# Editing a nanobody against a DUF1801 domain-containing protein

Target, a DUF1801 domain-containing protein from an Anaerolineales bacterium: MPDDQWLSTLQNLHDQDKTSREVSEAVEKAPNPADHAALLLRQCRTHELLRQVQKIMLNGGGVLKIYDKTNEYDEAIVLMWKGPISAAQKPKSLKDVEHFISVGANGKGVWVNDALLSEPTAEALKTAILTVCKQLPTKANRK

Starting nanobody, numbered sequentially rather than by an antibody scheme: DVQLVESGGGLVQPGGSLRLSCAASESIKHIFFMAWYRQGPGEQRELVAVIRNAGNTDYADSVKGRFTISRDNAKNMVYLLMSNLRPEDTAVYYCNRPGYDPWGQGTQVTVSS

Modelled complex:
């Protein structure tokens, strides 16, 4: 590995940690539940990570939607689609939602589908999202 | 891991009503979508109704206006109220989350005179 790539990697690790710590401190000081939930989801990089799932796994299919003030969540970001991963389509209505990955925040923390993250971090969210994705049916997984 | 147990099926005459229940082994309040499906004799499983955690619902065209899905997150229950039942509603009914592979045993609904 060249020295300039080595130094750039170290700088990126430093910058990522600093940003994460600054967001965590803002989350603790948020004045109301909706602002707190939005900051938790930002701390986890939720929108970015779900967009990457959409772009890479779903080949840009499906739809990514933000929900405010649901019964259980103060904010949630949900990726939903119709059809198989390799031909994912945008649902036209609720009855077309054949698959989903939901990431929601409330007073207890951040939830991926029905599971509470052990900590509200991007690394915990990546692990939880991958677990959900590995359980999705594909033509290869069906056999 | 959430287990779902369907109940409330039975034999009913055309025009009758029936309420199906889905009991969850764990809390469902965090689950964004819950749904009812059915499978008639020799048919593929089809969506009947879906409900979002905030209460928005949608229905298959064949049951719209006759069936009502609801959820009670405090009791970990999902319900399907079926009214004005027809012989073509005869099927095994299943409760599940969209995209979740493990299916319960279902509950048989038979509409016959």
């Amino acid at each position: 590995m060249p020295d300039d790539q080595w130094l750039s990697t170290l700088q990126n690790l430093h910058d990522q940690d600093k940003t994460s710590r600054e967001v965590s401190e803002a989350v603790e000081k948020a004045p109301n539940p909706a602002d707190h939930a939005a900051l938790l989801l930002r701390q986890c990089r939720t929108h970015e990570l779900l967009r990457q799932v959409q772009k890479i796994m779903l080949n840009g299919g499906g739809v990514l939607k933000i929900y405010d003030k649901t019964n259980e969540y103060d904010e949630a970001i949900v990726l939903m689609w119709k059809g198989p991963i390799s031909a994912a389509q945008k649902p036209k209505s609720l009855k077309d939602v054949e698959h989903f990955i939901s990431v929601g925040a409330n007073g207890k923390g951040v939830w991926v589908n029905d599971a509470l993250l052990s900590e509200p971090t991007a690394e915990a969210l990546k692990t939880a999202i991958l677990t959900v994705c590995k359980q999705l049916p594909t033509k290869a997984n069906r056999k | 891991d959430v287990q779902l147990v369907e109940s409330g099926g039975g034999l009913v005459q055309p025009g009758g009503s029936l309420r199906l229940s889905c009991a969850a082994s764990e809390s469902i309040k965090h689950i964004f979508f819950m749904a009812w499906y059915r499978q008639g004799p020799g048919e593929q499983r089809e969506l009947v109704a879906v409900i979002r955690n905030a209460g928005n619902t949608d229905y298959a065209d064949s049951v719209k206006g006759r069936f009502t899905i609801s959820r009670d997150n405090a009791k970990n229950m999902v319900y399907l109220l079926m009214s004005n039942l027809r012989p073509e509603d005869t099927a095994v009914y299943y409760c599940n989350r969209p995209g979740y592979d493990p299916w319960g045993q279902g509950t048989q609904v038979t509409v016959s005179s």

However plausible they seem, all structures and binding effects here are predictions, not measurements.

## The CDR1 and CDR2 loops

Round 1 makes the binder edits Asn56→Leu and Asp58→Tyr in CDR2. Asn56 only grazes target Leu94, while Asp58 hydrogen-bonds to target Ser93 and the backbone of Leu94 and Lys95. Predicted affinity falls far below that of the incumbent, the best design so far. No reliable model of the complex emerges. A bulky ring may fit poorly where a small carboxylate meets backbone, though either edit could be responsible.

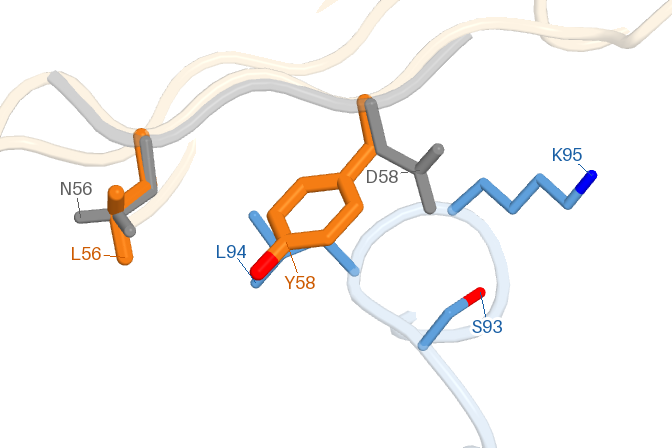
Asn56→Leu and Asp58→Tyr overlaid on the earlier pose near target Ser93, Leu94 and Lys95, with old side chains gray, new ones orange and target residues blue. In every panel, a dashed line is a polar contact in that particular model; a bond that most other predictions lack is treated as absent in the text.

Round 2 tries His30→Asn and Phe33→Leu in CDR1. His30 lies against target Glu72, Tyr73 and Trp111, hydrogen-bonding to the first two, and Phe33 rests on target Val97 and Phe100. The predicted call: far worse. The binder has no dependable placement, perhaps because both edits remove rings that cover hydrophobic surface.

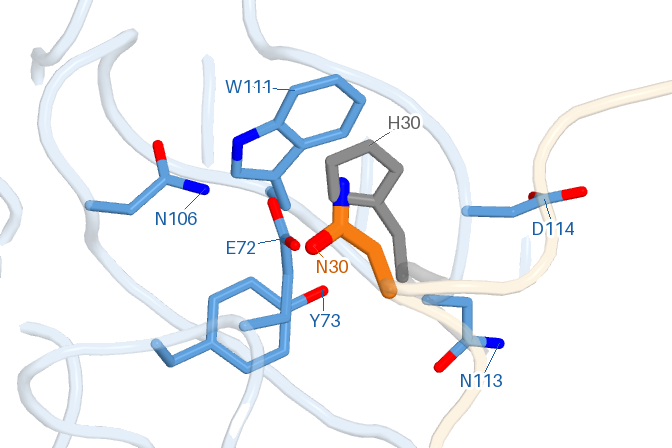
His30→Asn overlaid on the earlier pose near target Glu72, Tyr73 and Trp111.

Round 3 combines Asn53→Tyr, Tyr59→Phe and Asp101→Asn. In CDR2, Asn53 hydrogen-bonds to target Thr70 and Asn71, and Tyr59 brushes target Lys95; Asp101 in CDR3 brushes target Pro137. The modelled interaction is greatly weakened. Tyr53 leans on target Asn71 and Glu72 without either hydrogen bond, while the other two positions stay marginal. The lost bonds are a likely cause, although binder His30 and Val50 also lose some packing.

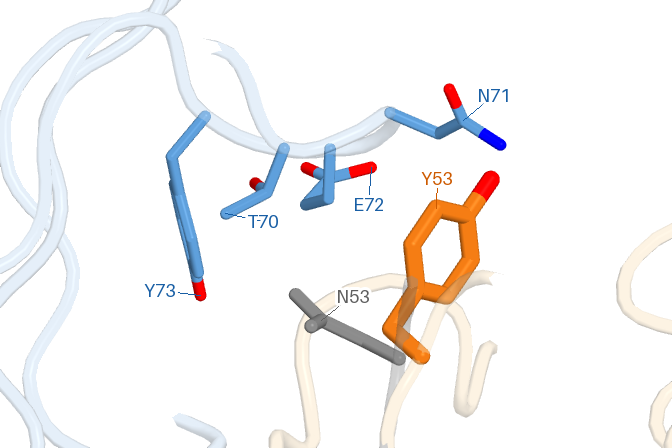
Asn53→Tyr beside target Thr70, Asn71 and Glu72.

Round 4 pairs His30→Asn with Asp58→Gly, replacing the ring against target Tyr73 and Trp111 and the carboxylate bonded to the target's Ser93–Lys95 stretch. Expected affinity drops sharply relative to the incumbent. The complex cannot be modelled with confidence. Glycine has no side chain for those bonds, but Asn30 may share the blame.

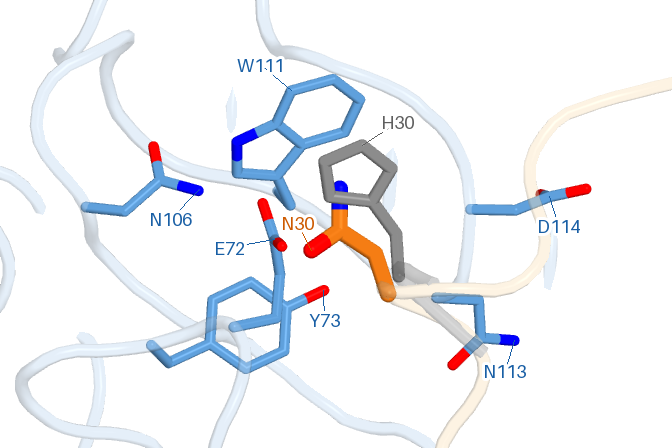
His30→Asn overlaid on the earlier pose beside target Tyr73 and Trp111.

## CDR3 and the rim of CDR2

Round 5 makes Tyr59→Asn and Gly99→Ser. Tyr59 skims target Lys95, and Gly99 in CDR3 forms a main-chain hydrogen bond with target Glu98. The computed call: no real difference, so the incumbent stays. Asn59 remains peripheral, while Ser99 keeps the main-chain bond and adds a hydrogen bond to target His99. An extra polar contact may gain little when it merely replaces a bond to water.

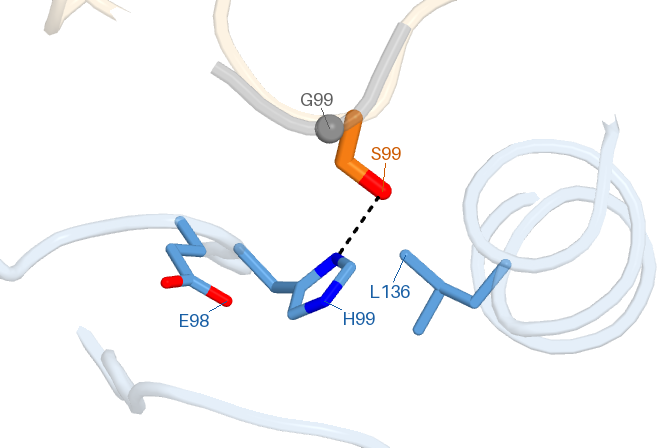
Gly99→Ser beside target Glu98 and His99.

Round 6 introduces Asn53→Asp and Asn56→Asp, at the residue bonded to target Thr70 and Asn71 and the one grazing target Leu94. The predicted interaction is strengthened, and both edits carry forward. Asp53 bonds to Thr70 and the backbone of Asn71, while Asp56 remains marginal. Elsewhere, binder Phe33 gains target Met80, His30 loses its bond to target Glu72, and Phe32 leaves target Ala76. A carboxylate may be a better acceptor for this target loop, though neither edit is tested alone.

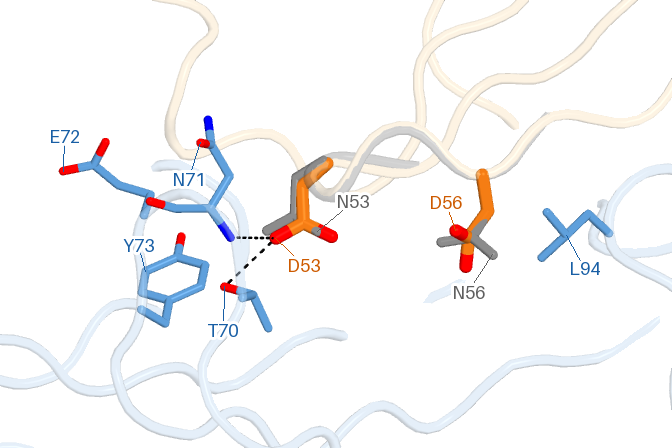
Asn53→Asp and Asn56→Asp near target Thr70, Asn71 and Leu94.

## CDR1 and the target's aromatic residues

Round 7 applies Lys29→Phe, His30→Gly and Asp56→Asn. Lys29 lies against target Glu72, His30 touches target Trp111 and bonds through its backbone to Tyr73, and Asp56 skims target Leu94. Modelled affinity is much lower than the incumbent's. No credible pose is found. Glycine could both loosen CDR1 and uncover Trp111, but the three effects cannot be separated.

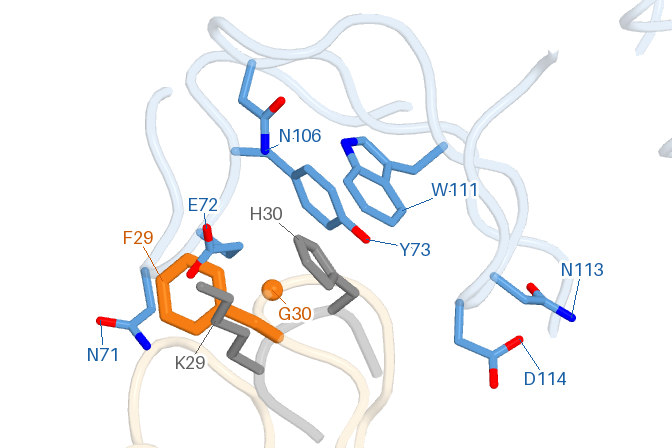
Lys29→Phe and His30→Gly overlaid on the earlier pose near target Glu72, Tyr73 and Trp111.

Round 8 makes the single edit His30→Ile, again at the residue touching target Tyr73 and Trp111. The predicted call: better, and Ile30 joins the incumbent. It keeps the backbone bond and nestles against target Glu72, Tyr73, Trp111 and Asp114. Binder Arg52 also gains a hydrogen bond to the backbone of target Lys69. The branched hydrophobic side chain probably covers this partly aromatic patch more fully.

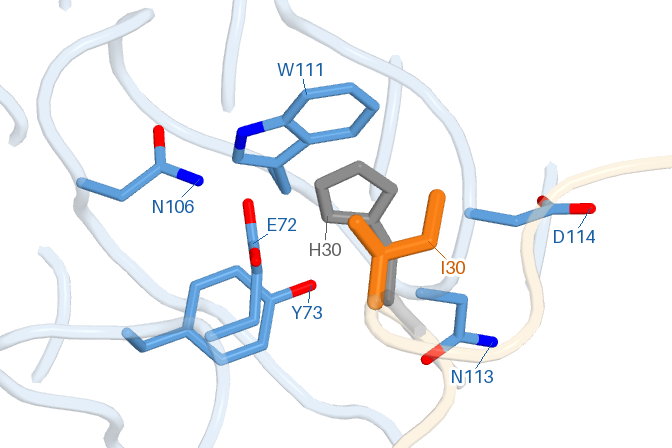
His30→Ile among target Glu72, Tyr73, Trp111 and Asp114.

Round 9 tries Phe33→Ser, Asp53→Val and Pro98→Leu. Phe33 covers target Met80, Val97 and Phe100, Asp53 bonds to the backbone of target Asn71, and Pro98 in CDR3 rests on target Glu98 and Phe100. The computed interaction is severely weakened. The pose becomes uncertain, plausibly because a hydrophobic contact turns polar while a polar one turns hydrophobic.

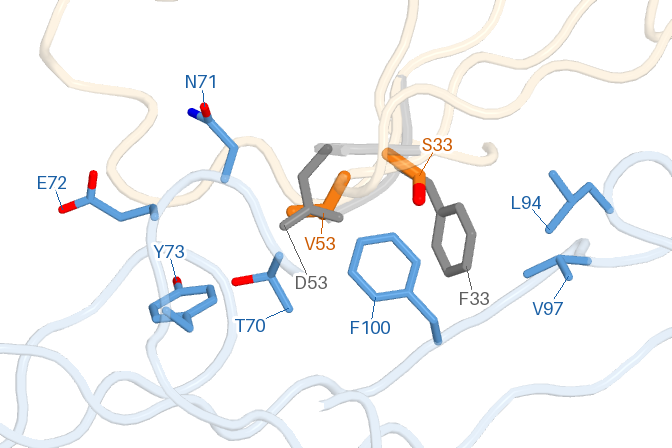
Phe33→Ser and Asp53→Val overlaid on the earlier pose near target Asn71, Val97 and Phe100.

Round 10 makes only Lys29→Met, at the residue lying against target Glu72. Predicted affinity decreases steeply relative to the incumbent. Met29 still touches Glu72, binder Ile30 no longer does, and Asp53 regains a bond to target Thr70. Losing a positive charge beside a glutamate may contribute, but the contacts do not explain so large a drop.

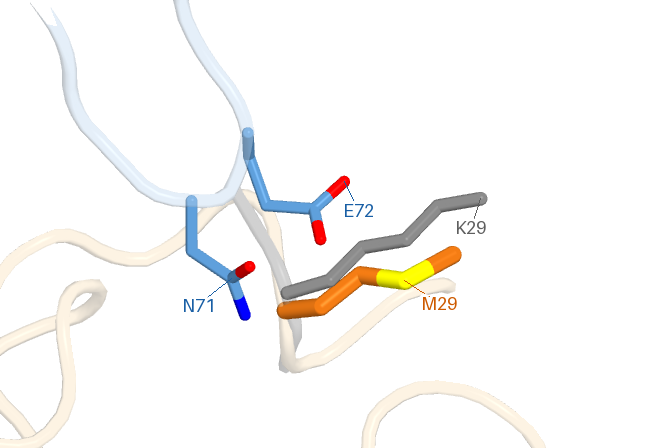
Lys29→Met beside target Asn71 and Glu72.

Round 11 tests Phe33→Ile alone, replacing the ring on target Met80, Val97 and Phe100. The modelled call: far worse. No trustworthy complex results. As with the earlier leucine variant, hydrophobic character seems insufficient, and the patch probably needs the reach and flat face of an aromatic ring.

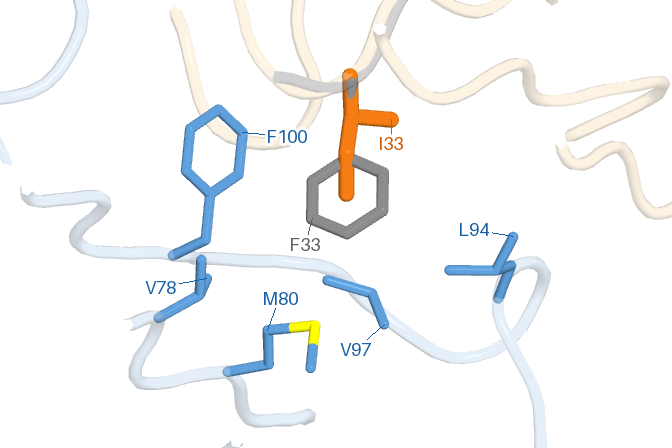
Phe33→Ile overlaid on the earlier pose near target Met80, Val97 and Phe100.

## The flanks of the interface

Round 12 combines Ile30→His, Arg52→Asp and Thr57→Ser. Ile30 fills the patch around target Tyr73 and Trp111. In CDR2, Arg52 lies on target Tyr67 and bonds to the backbone of Lys69, while Thr57 grazes target Leu94. The interaction is predicted to strengthen, and all three edits carry forward.

His30 retains its contacts with Tyr73 and Trp111, while Asp52 and Ser57 hardly reach the target. Meanwhile binder Ile31 gains target Asp114, and Phe33 gains target Val78. Removing the long arginine may let the loops settle more snugly, but no edit is isolated, so this does not show that histidine beats isoleucine.

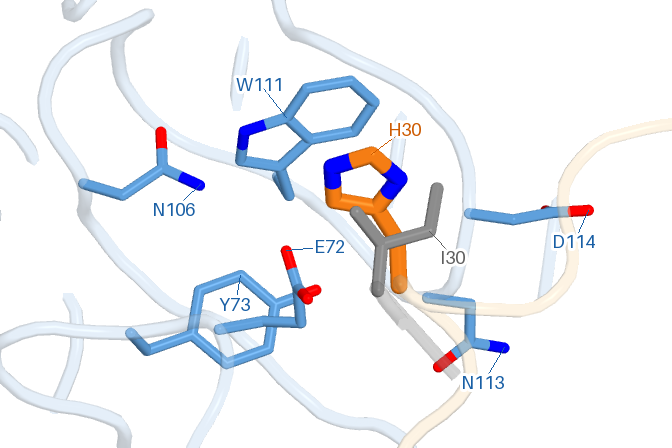
Ile30→His beside target Tyr73 and Trp111.

Round 13 makes His30→Met, Ile31→Leu and Asp58→Ser. His30 touches target Tyr73 and Trp111, Ile31 touches target Asp114, and Asp58 bonds to the target's Ser93–Lys95 stretch. Expected affinity roughly matches the incumbent's, so nothing is adopted. Met30 adds target Glu72 and Asp114, and Leu31 adds target Asn113. Ser58 loses the hydrogen bonds, though binder Tyr59 gains a backbone bond to Lys95. Gains and losses may cancel, and Asp58 appears replaceable in this setting.

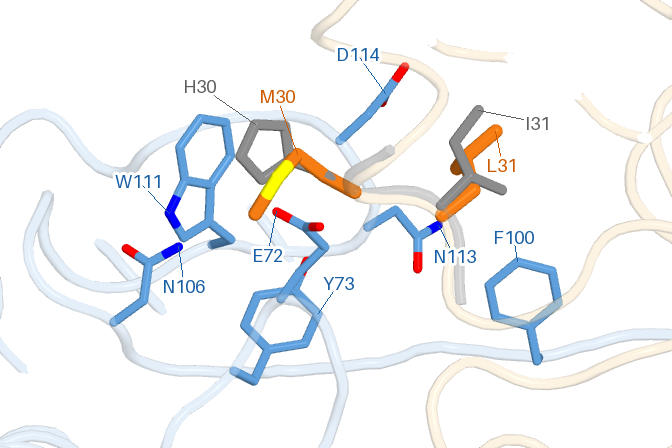
His30→Met and Ile31→Leu near target Tyr73, Trp111, Asn113 and Asp114.

## CDR3 and its neighboring loops

Round 14 tries Ile31→Phe, Ser57→Ala and Pro98→Glu, whose original side chains meet target Asp114, Leu94 (faintly) and Glu98, respectively. The predicted call: worse. Phe31 and Ala57 keep similar contacts, and Glu98 on the binder touches target Phe100 and forms a salt bridge with target Arg142. However, binder Gly99 loses its main-chain bond to target Glu98. Proline may hold CDR3 in shape for that bond.

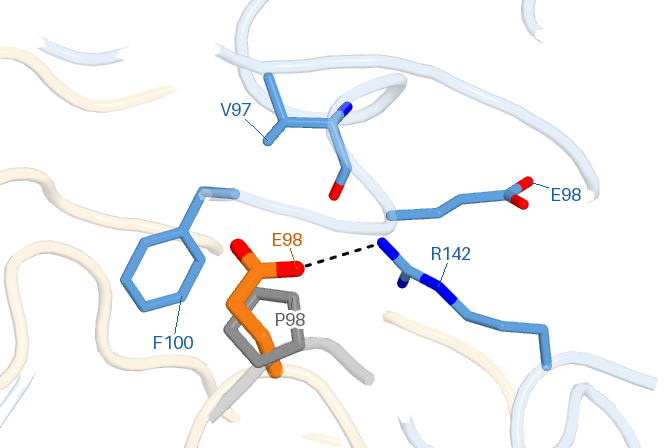
Pro98→Glu near target Glu98, Phe100 and Arg142.

Round 15 pairs Lys29→Glu with Pro98→Thr, replacing the residues against target Glu72 and Glu98. The modelled interaction is weakened. Glu29 puts like charges together, Thr98 makes only glancing contact, and Gly99 again loses its main-chain bond, consistent with a shaping role for proline. Repulsion may add to the cost, yet the drop is smaller than with neutral Met29 in an earlier incumbent, so charge is unlikely to explain position 29 fully.

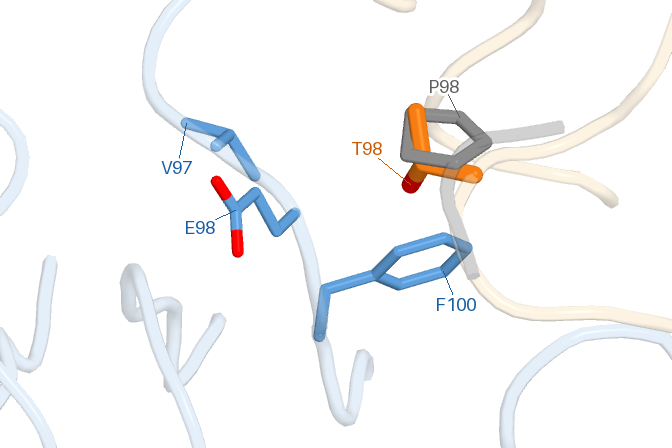
Pro98→Thr near target Val97, Glu98 and Phe100.

## What the target wants

The best design comes from round 12 and carries Arg52→Asp, Asn53→Asp, Asn56→Asp and Thr57→Ser. It is predicted to bind far better than the start, with a confidently modelled interface.

Final sequence: DVQLVESGGGLVQPGGSLRLSCAASESIKHIFFMAWYRQGPGEQRELVAVIDDAGDSDYADSVKGRFTISRDNAKNMVYLLMSNLRPEDTAVYYCNRPGYDPWGQGTQVTVSS

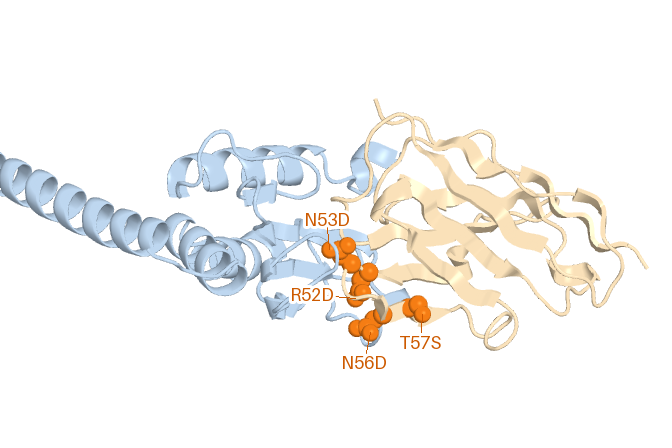
The final complex, with the target pale blue, the binder pale orange and side chains that differ from the start as orange spheres.

The predictions favor an aromatic center in CDR1. Binder Phe33 covers target Val78, Met80, Leu94, Val97 and Phe100, and the never-edited Phe32 spans target Tyr67, Tyr73 and Phe100. Binder position 30 suits a substantial side chain, such as histidine, isoleucine or methionine, against target Tyr73 and Trp111, and position 29 does best as lysine.

Around that center, the models favor small polar residues in CDR2, notably Asp53 at target Thr70–Glu72 and Asp58 at target Ser93–Lys95. In CDR3 they favor Pro98, with Gly99 bonded to target Glu98. The untested binder residues Asp61 and Arg97 add salt bridges to target Lys95 and Asp114.

The predictions most clearly disfavor Ile33 and Met29. On evidence from combined edits, they also argue against asparagine or glycine at 30, hydrophobic residues at 53, tyrosine or glycine at 58, and replacing Pro98.